The target is the 60S ribosome subunit biogenesis protein NIP7 from Microsporidia. Its binding site combines strands, loops and helical patches, and faces the second and third helices of an 86-residue minibinder.

Target sequence: MSILVVTANYFWPSFSRPRRMRRLTQEESDKVFAKLDQFVGDRKDELLKDHNIYLHNKNVFYVSNLLYKKVSNIPKKNIAMIGTHIGRFTRSDRFFLKVGALNVLSAYVTKKVWIKWSAEMNFLYGNNVLKSHVLRTTEDLKDRDVVFLYNPRDVLLGFGITARNMDSFNRADHNSLFIIKQCDKGEYIRNEATIL

Starting binder: GRRPSGLFDRLLLRVLKRQARRDLRRLRRFLKRFAASDKEARAVVEYIDETIREVDRATTVEEADQALDIYEILKDSAKDIKNRNQ

Modelled complex:
């Protein structure tokens, strides 16, 4: 989901006025790409062919180069944010992807988990995936792999990281954690005002 | 990950491991309140225990840093568990 917001300076308190969108520093870029490379690997140039990333108030936006050029004649103080919100930096300057990244990254994913119909709503309400929820997986899942989650009809639900590798998964108790949820599409419904 | 190559790297590793243990233990203590009645909370507590053992074995800054990332992700799970048990 892409968001373009244009605000007038005159409504912001002076000490809380939002900062302008800017390019990331090399250190910031390194942190963002440390997370993106888990999905895109060698296909980074493909991801950035017609887009770039920008920072605004700890939030990272994936912005079409064409859109960025089109807004170039708007005073930057009147532009709060544009593009797709793909993630954010925490107070401790750790970068995490957010729900807006799902559609941007879905074309790059090779590691997948399908969950049972009975587990779909549990996941969309923000819960993790237990062993008993799993329908099937792609091969060669290791600890802490990033995986996309699907319902049985291949509808993308979100992504997370594996809590254990396949050998450990096969031996684990049915109530053992398998996927730690990082993003779920239920977040769109819960946070509509935030995800414009 | 890269092994620490000097005294400063070893001190950084020790600091990060201490921080990760403290954060994970605090989160574990909070979630144990729900673990008897909420199998999701129980599963997360078990995973926190596994993660603490990984922190104890960690020999690189990268390994300790990953545990801090896991902590941040698990905080979201803890929020969801808290909200549904109120």
């Amino acid at each position: 989901m892409s968001i373009l917001v244009v605000t007038a300076n005159y409504f912001w308190p002076s000490f809380s006025r939002p900062r302008r969108m800017r390019r990331l520093t090399q250190e910031e870029s390194d942190k963002v790409f440390a997370k993106l490379d888990q999905f895109v690997g060698d296909r980074k140039d493909e991801l950035l062919k017609d887009h770039n990333i920008y920072l605004h108030n700890k939030n990272v936006f994936y912005v079409s180069n064409l859109l960025y050029k089109k807004v170039s004649n708007i005073p930057k103080k009147n532009i709060a944010m544009i593009g797709t919100h793909i993630g954010r930096f925490t107070r401790s300057d750790r970068f995490f992807l957010k729900v807006g990244a799902l559609n941007v990254l879905s074309a790059y994913v090779t590691k997948k988990v399908w969950i049972k119909w009975s587990a779909e709503m549990n996941f969309l309400y923000g819960n993790n995936v237990l062993k008993s929820h799993v329908l099937r997986t792609t091969e060669d899942l290791k600890d802490r792999d990033v995986v996309f989650l699907y319902n049985p009809r291949d509808v993308l639900l979100g992504f997370g990281i594996t809590a254990r590798n396949m050998d450990s998964f096969n031996r684990a108790d049915h109530n053992s954690l398998f996927i730690i949820k990082q993003c779920d599409k239920g977040e769109y419904i819960r946070n509509e005002a935030t995800i414009l | 990950g890269r092994r620490p190559s000097g005294l400063f790297d070893r001190l950084l590793l020790r600091v990060l491991k201490r921080q990760a243990r403290r954060d994970l233990r605090r989160l574990r203590r909070f979630l144990k309140r729900f673990a008897a009645s909420d199998k999701e909370a129980r599963a997360v507590v078990e995973y926190i225990d596994e993660t603490i053992r990984e922190v104890d074995r960690a020999t690189t800054v990268e390994e300790a840093d990953q545990a801090l990332d896991i902590y941040e992700i698990l905080k979201d799970s803890a929020k969801d568990i808290k909200n549904r048990n109120q």

At the site, the target's nonpolar Phe96, Leu177 and Ile180 lie among basic residues such as Arg94, Arg144 and Lys181, and polar ones such as Asn127 and Asn128. All structures and outcomes here are model predictions, and experiments might show something different. Each candidate mutates the template, meaning the best design so far, and is compared with it.

## Candidate 1: Lys39Arg

The binder's Lys39, in helix 2, rests against target Leu130. Applied to the template, Lys39Arg is predicted to be binding-neutral. Arginine keeps that contact and adds a hydrogen bond to target Asn175, which apparently contributes little, so the template stays.

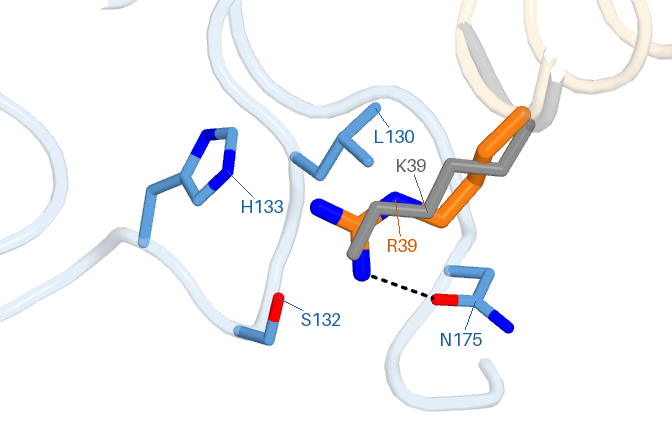
Lys39Arg near target Leu130 and Asn175, with the old side chain gray, the new one orange and target residues blue. In every panel, a dashed line is a polar contact in that particular model; the text goes by what most predictions agree on, which may be fewer bonds.

## Candidate 2: Glu46Lys/Tyr47Ile

In helix 2, the binder's Glu46 has no steady partner, while Tyr47 hydrogen-bonds to target Arg144 and lies against Ala163, Leu177 and Ile180. Glu46Lys/Tyr47Ile likely makes a far poorer binder than the template. Lys46 also lacks a partner, and Ile47 retains only target Leu177. Losing the ring is a plausible cause, though the mutations are not separated.

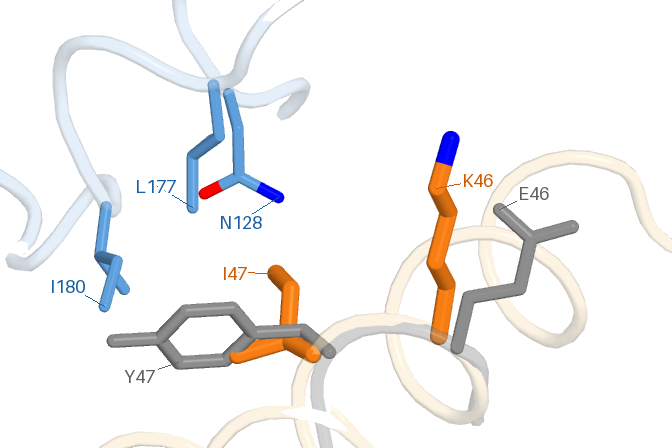
Glu46Lys/Tyr47Ile near target Leu177 and Ile180, with the old binder laid onto the new pose.

## Candidate 3: Ile70Leu

The binder's Ile70, in helix 3, touches target Arg144 and Ile161. The computed verdict on Ile70Leu is neutral. Leucine only grazes those residues and target Ile180, suggesting that looser contact from a similarly sized side chain is tolerable.

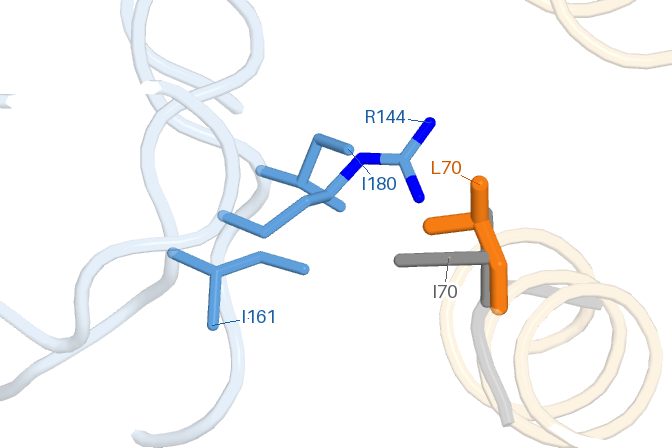
Ile70Leu beside target Arg144, Ile161 and Ile180.

## Candidate 4: Glu40Trp/Ile73Val

The binder's Glu40, in helix 2, hydrogen-bonds to target Asn122 and touches Asn127 and Leu130; its Ile73, in helix 3, meets target Phe96 and Gln182. When Glu40Trp/Ile73Val is modeled, the complex is about as stable as before. Tryptophan spreads to target His133 and hydrogen-bonds to the Asn128 backbone, while valine trades the old partners for target Ile180. Gains and losses may cancel.

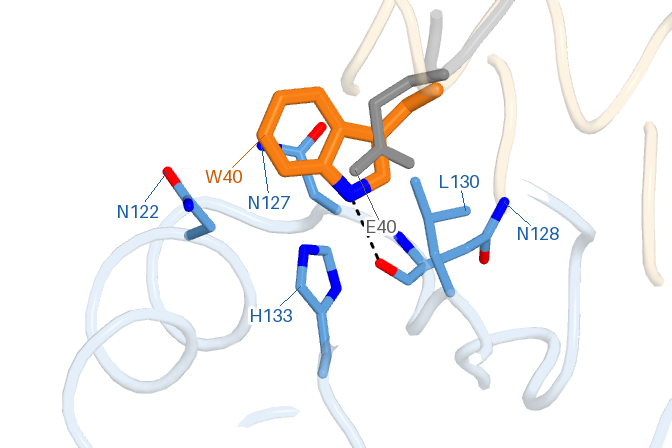
Glu40Trp among target Asn122, Asn127, Asn128, Leu130 and His133.

## Candidate 5: Asp65Ile/Asp69Glu

Both aspartates, in binder helix 3, form salt bridges with target Arg94, and Asp69 also engages target Lys35 and Phe96. Asp65Ile/Asp69Glu is expected to lower affinity. Ile65 makes no steady contact, and Glu69 keeps the Lys35 bridge but merely touches Arg94. Leaving that arginine without either charge partner may explain the loss.

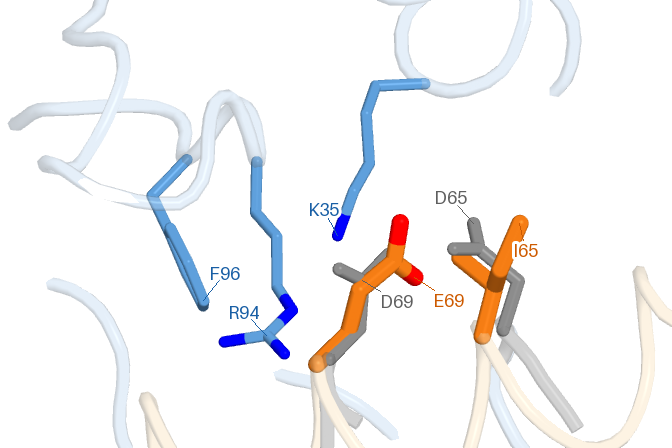
Asp65Ile/Asp69Glu near target Lys35, Arg94 and Phe96.

## Candidate 6: Asp69Thr

Here the binder's Asp69, partner of target Lys35, Arg94 and Phe96, changes alone. Applied to the template, Asp69Thr is binding-neutral in the prediction. Threonine has no steady target contact, so these salt bridges seem dispensable, at least while the binder keeps Asp65.

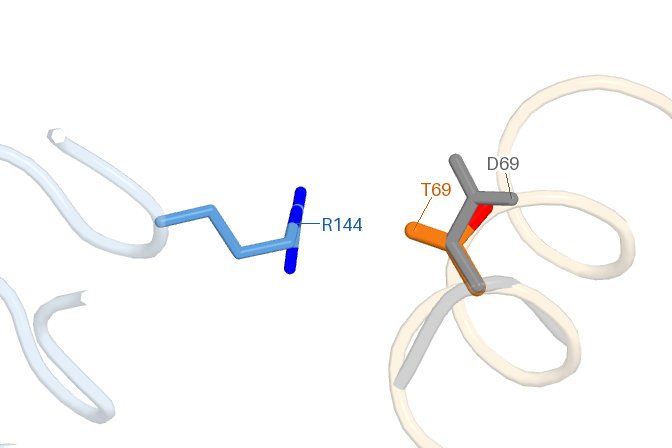
Asp69Thr with target Arg144, the old binder laid onto the new pose.

## Candidate 7: Glu46Trp/Glu54Trp

The binder's Glu46 has no steady partner, and its Glu54, also in helix 2, pairs with target Arg144 near the like-charged Asp143. Glu46Trp/Glu54Trp likely gives a far poorer binder than the template. This candidate cannot be placed reliably on the target, so contacts cannot explain the result.

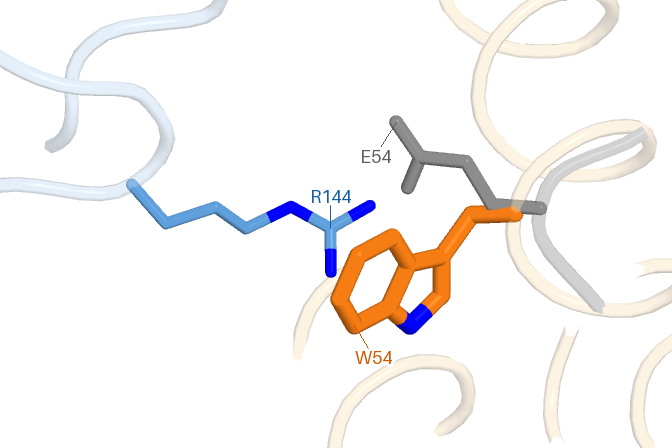
Glu54Trp near target Arg144, with the variant laid onto the earlier design's pose.

## Candidate 8: Tyr47Lys

The binder's Tyr47 covers target Ala163, Leu177 and Ile180 and hydrogen-bonds to Arg144. The computed verdict on Tyr47Lys is a large loss. Lysine hydrogen-bonds to the Ala163 backbone and touches Leu177, but gives up Ile180 and Arg144. A flexible, charged chain is probably a poor substitute for a ring on this largely nonpolar patch.

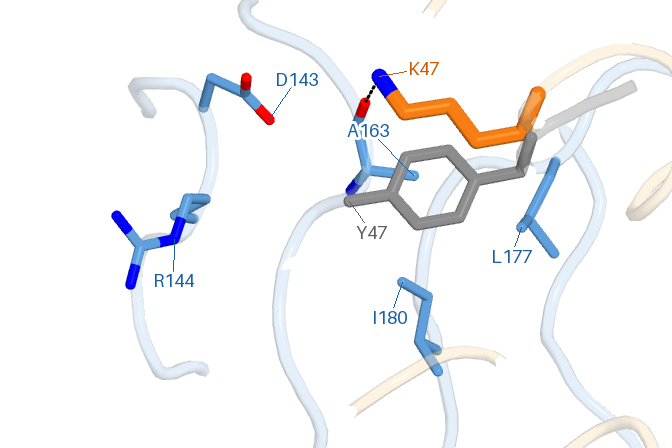
Tyr47Lys near target Arg144, Ala163, Leu177 and Ile180.

## Candidate 9: Tyr47Pro

Proline now replaces the same binder tyrosine, which spans the target patch from Arg144 to Leu177. When Tyr47Pro is modeled, the complex is strongly destabilized. Proline reaches only Leu177, and the binder's Glu50 loses its bridge to target Arg164. Besides covering less surface, proline may distort helix 2.

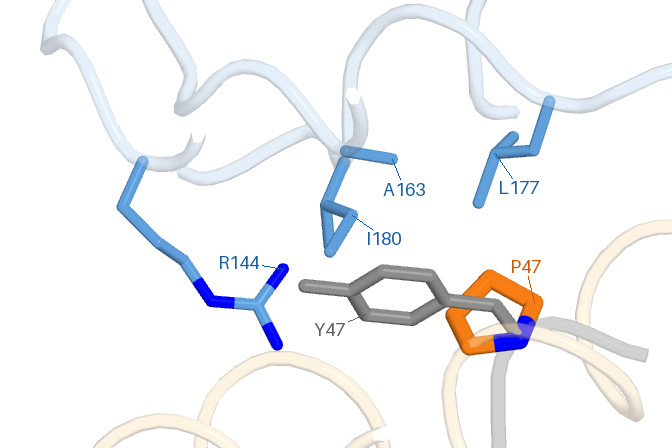
Tyr47Pro facing target Arg144, Ala163, Leu177 and Ile180.

## Candidate 10: Ile70Phe

The binder's Ile70 sits against the target's strand residues Arg144 and Ile161. Ile70Phe is expected to lower affinity. The ring keeps Arg144 but exchanges Ile161 for target Ala163, and contacts around binder Glu40 rearrange. Since leucine is tolerated, the extra bulk may be shifting how the binder sits.

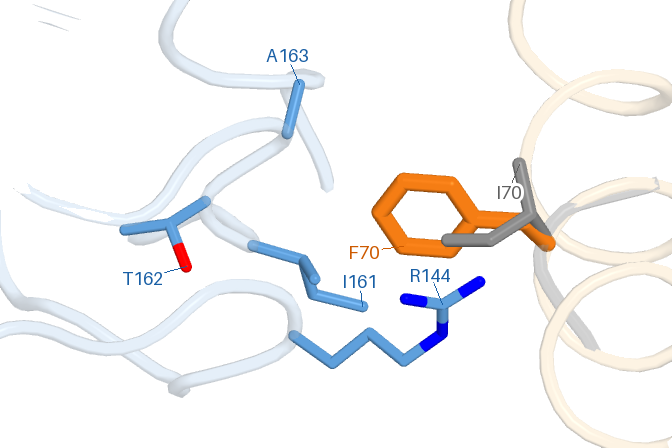
Ile70Phe near target Arg144, Ile161 and Ala163, with the old binder laid onto the new pose.

## Candidate 11: Tyr47Ser

The binder's Tyr47 offers a hydrogen bond to target Arg144 and a ring to the adjoining patch. Applied to the template, Tyr47Ser strongly disfavors predicted binding. Serine scarcely reaches target Ala163, Leu177 and Ile180, and binder Glu40 loses its contacts too. A hydroxyl on a short side chain appears insufficient.

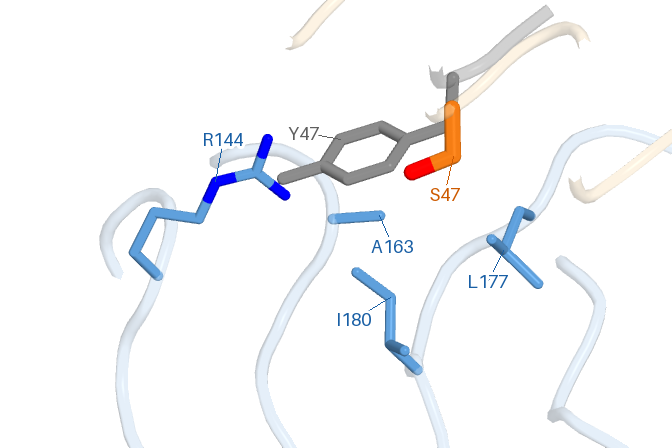
Tyr47Ser with target Arg144, Ala163, Leu177 and Ile180.

## Candidate 12: Glu50Tyr

The binder's Glu50, in helix 2, forms a salt bridge with target Arg164. Glu50Tyr is likely on par with the template. Tyrosine lies against the same arginine, perhaps replacing charge attraction with surface contact. The starting design remains the template.

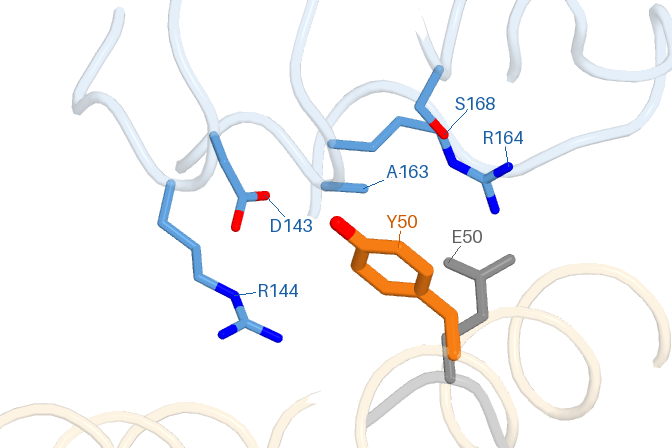
Glu50Tyr near target Arg144, Ala163 and Arg164.

## Candidate 13: Asp80Asn

The binder's Asp80, in helix 3, touches target Gly126 and pairs with Lys181. The computed verdict on Asp80Asn is a gain, and it becomes the template. Asparagine gives up the salt bridge and hydrogen-bonds to the Gly126 backbone. Unlike a carboxylate, its amide can donate hydrogen bonds, which may suit this target loop.

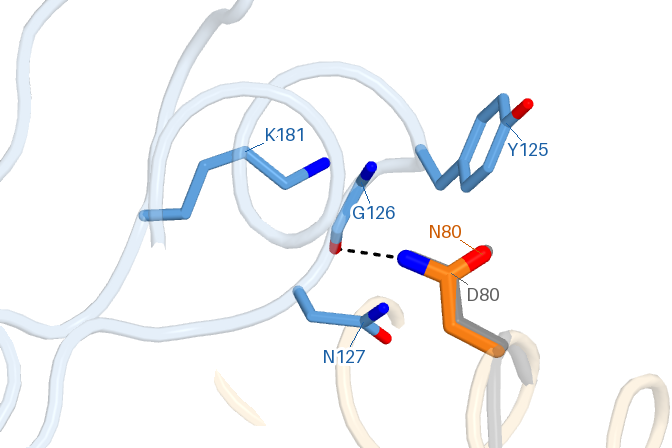
Asp80Asn beside target Gly126, Asn127 and Lys181.

## Candidate 14: Glu40Phe/Tyr47Arg

In the new template, binder Glu40 touches target Asn127 and hydrogen-bonds to Asn128, while binder Tyr47 keeps its original partners. When Glu40Phe/Tyr47Arg is modeled, the complex is greatly destabilized. Phe40 touches target Asn122, Asn127, Leu130 and His133 without hydrogen bonding. Arg47 retains only target Leu177 and brings positive charge close to Arg144. Repulsion and lost ring contact probably contribute, although neither mutation is isolated.

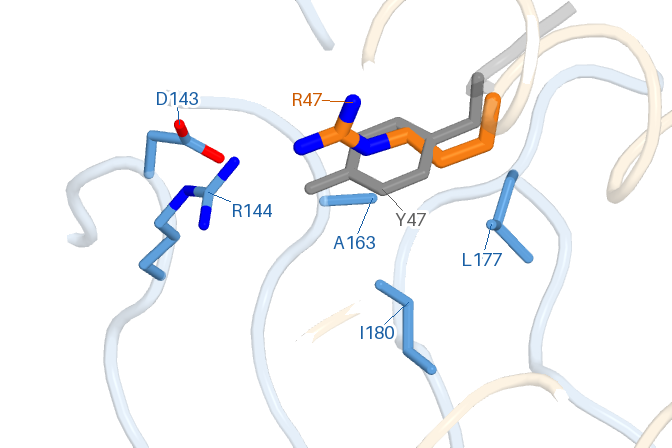
Tyr47Arg near target Asp143, Arg144 and Leu177.

## Candidate 15: Glu40Gln/Tyr47Phe

The same binder pair changes again: Glu40, hydrogen-bonded to target Asn128, and Tyr47, hydrogen-bonded to target Arg144. Glu40Gln/Tyr47Phe is expected to raise affinity, and both mutations join the template. Glutamine preserves the Asn128 bonds without a charge. Phenylalanine lies against target Arg144, Ala163, Leu177 and Ile180, and binder Asn80 gains a hydrogen bond to target Asn127. Shedding a charge and a hydroxyl may lower the cost of displacing water, but neither mutation can take sole credit.

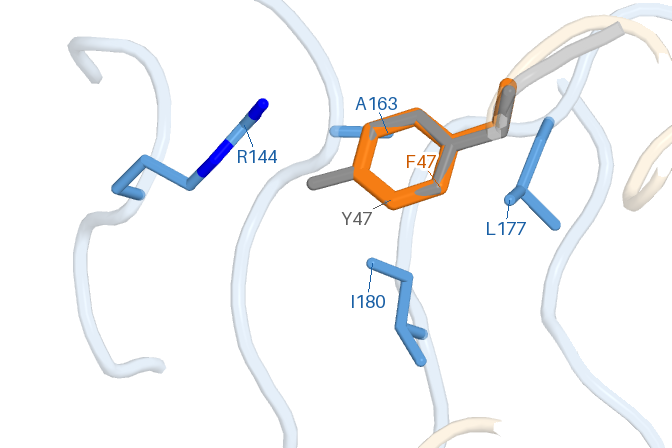
Tyr47Phe against target Arg144, Ala163, Leu177 and Ile180.

## Candidate 16: Lys79Arg

The binder's Lys79, in helix 3, makes no lasting target contact. Applied to the template, Lys79Arg is computed to be binding-neutral. Arginine finds no partner either, as befits a position outside the interface.

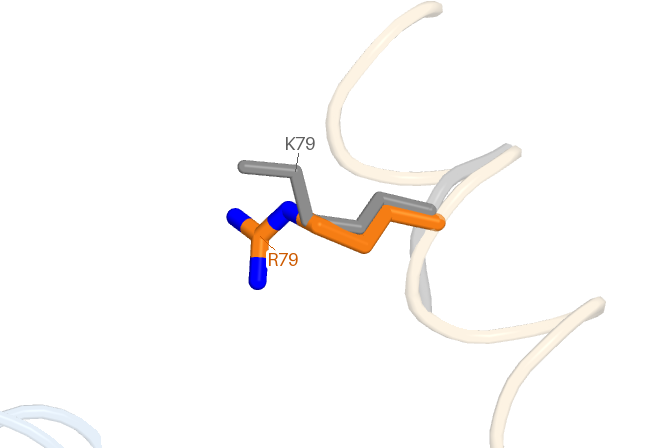
Lys79Arg, with no target residue close enough to draw.

## Candidate 17: Lys39Val/Arg84Asn

The binder's Lys39 now touches target Asn175, and its Arg84, in helix 3, hydrogen-bonds to target Asn127. Lys39Val/Arg84Asn is likely on par with the template. Valine meets target Leu130 and Asn175, while Asn84 just brushes Asn127. Either both changes matter little or they offset each other.

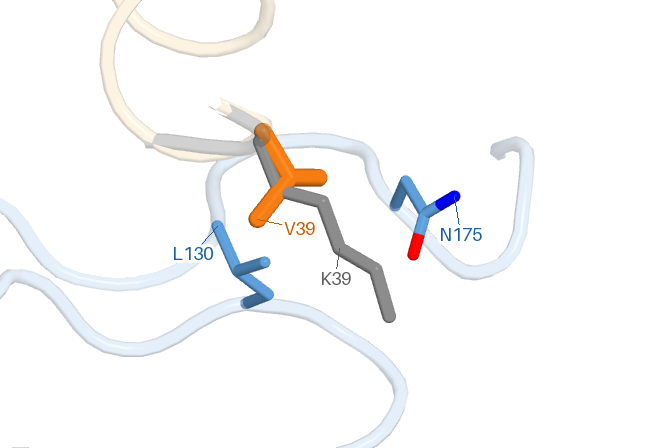
Lys39Val beside target Leu130 and Asn175.

## Candidate 18: Asp65Met/Leu74Phe

In helix 3, the binder's Asp65 pairs with target Arg94, and its Leu74 grazes target Ile180. The computed verdict on Asp65Met/Leu74Phe is a large loss. Methionine touches Arg94 without a salt bridge, and Phe74 reaches target Leu177 and Ile180. The missing charge, crowding of the patch used by binder Phe47, or both could be responsible.

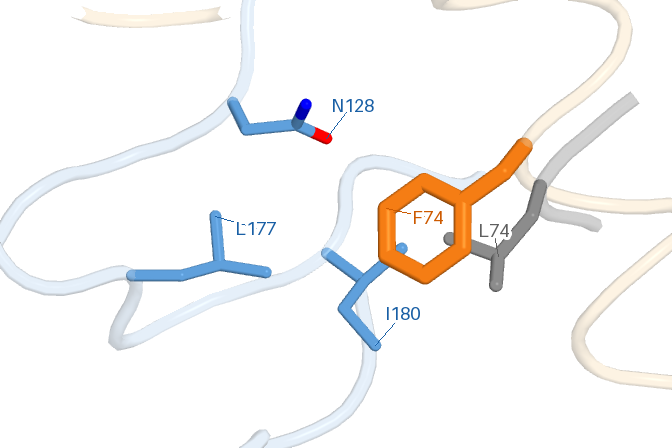
Leu74Phe near target Asn128, Leu177 and Ile180.

## The resulting design

Candidate 15 is the best overall. It carries Glu40Gln/Tyr47Phe/Asp80Asn and is predicted to bind better than the start, with a confidently modeled interface.

Final binder: GRRPSGLFDRLLLRVLKRQARRDLRRLRRFLKRFAASDKQARAVVEFIDETIREVDRATTVEEADQALDIYEILKDSAKNIKNRNQ

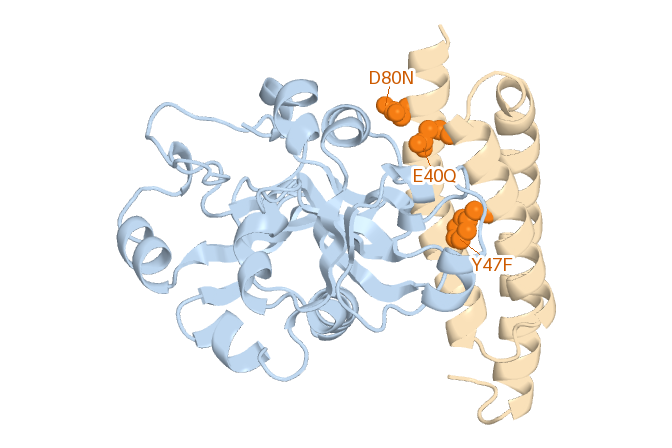
The final complex, with the target pale blue, the binder pale orange and the mutated side chains as orange spheres.

Above all, the predictions favor an aromatic ring at binder position 47, over target Ala163, Leu177 and Ile180. Every candidate with a small, aliphatic or positive residue there fares far worse. They also favor neutral amides facing the target loop from Gly126 to Asn128: asparagine at binder position 80, and glutamine at 40, whose benefit is seen only together with Phe47.

Binder position 70 suits a medium aliphatic side chain better than phenylalanine. An acid at 65, facing target Arg94, seems worth keeping, though that evidence comes from paired mutations, as does the caution against bulky rings at 46, 54 and 74. Positions 39, 50, 69, 73, 79 and 84 tolerate some substitution without predicted benefit, so an added contact alone is no reason to keep a mutation.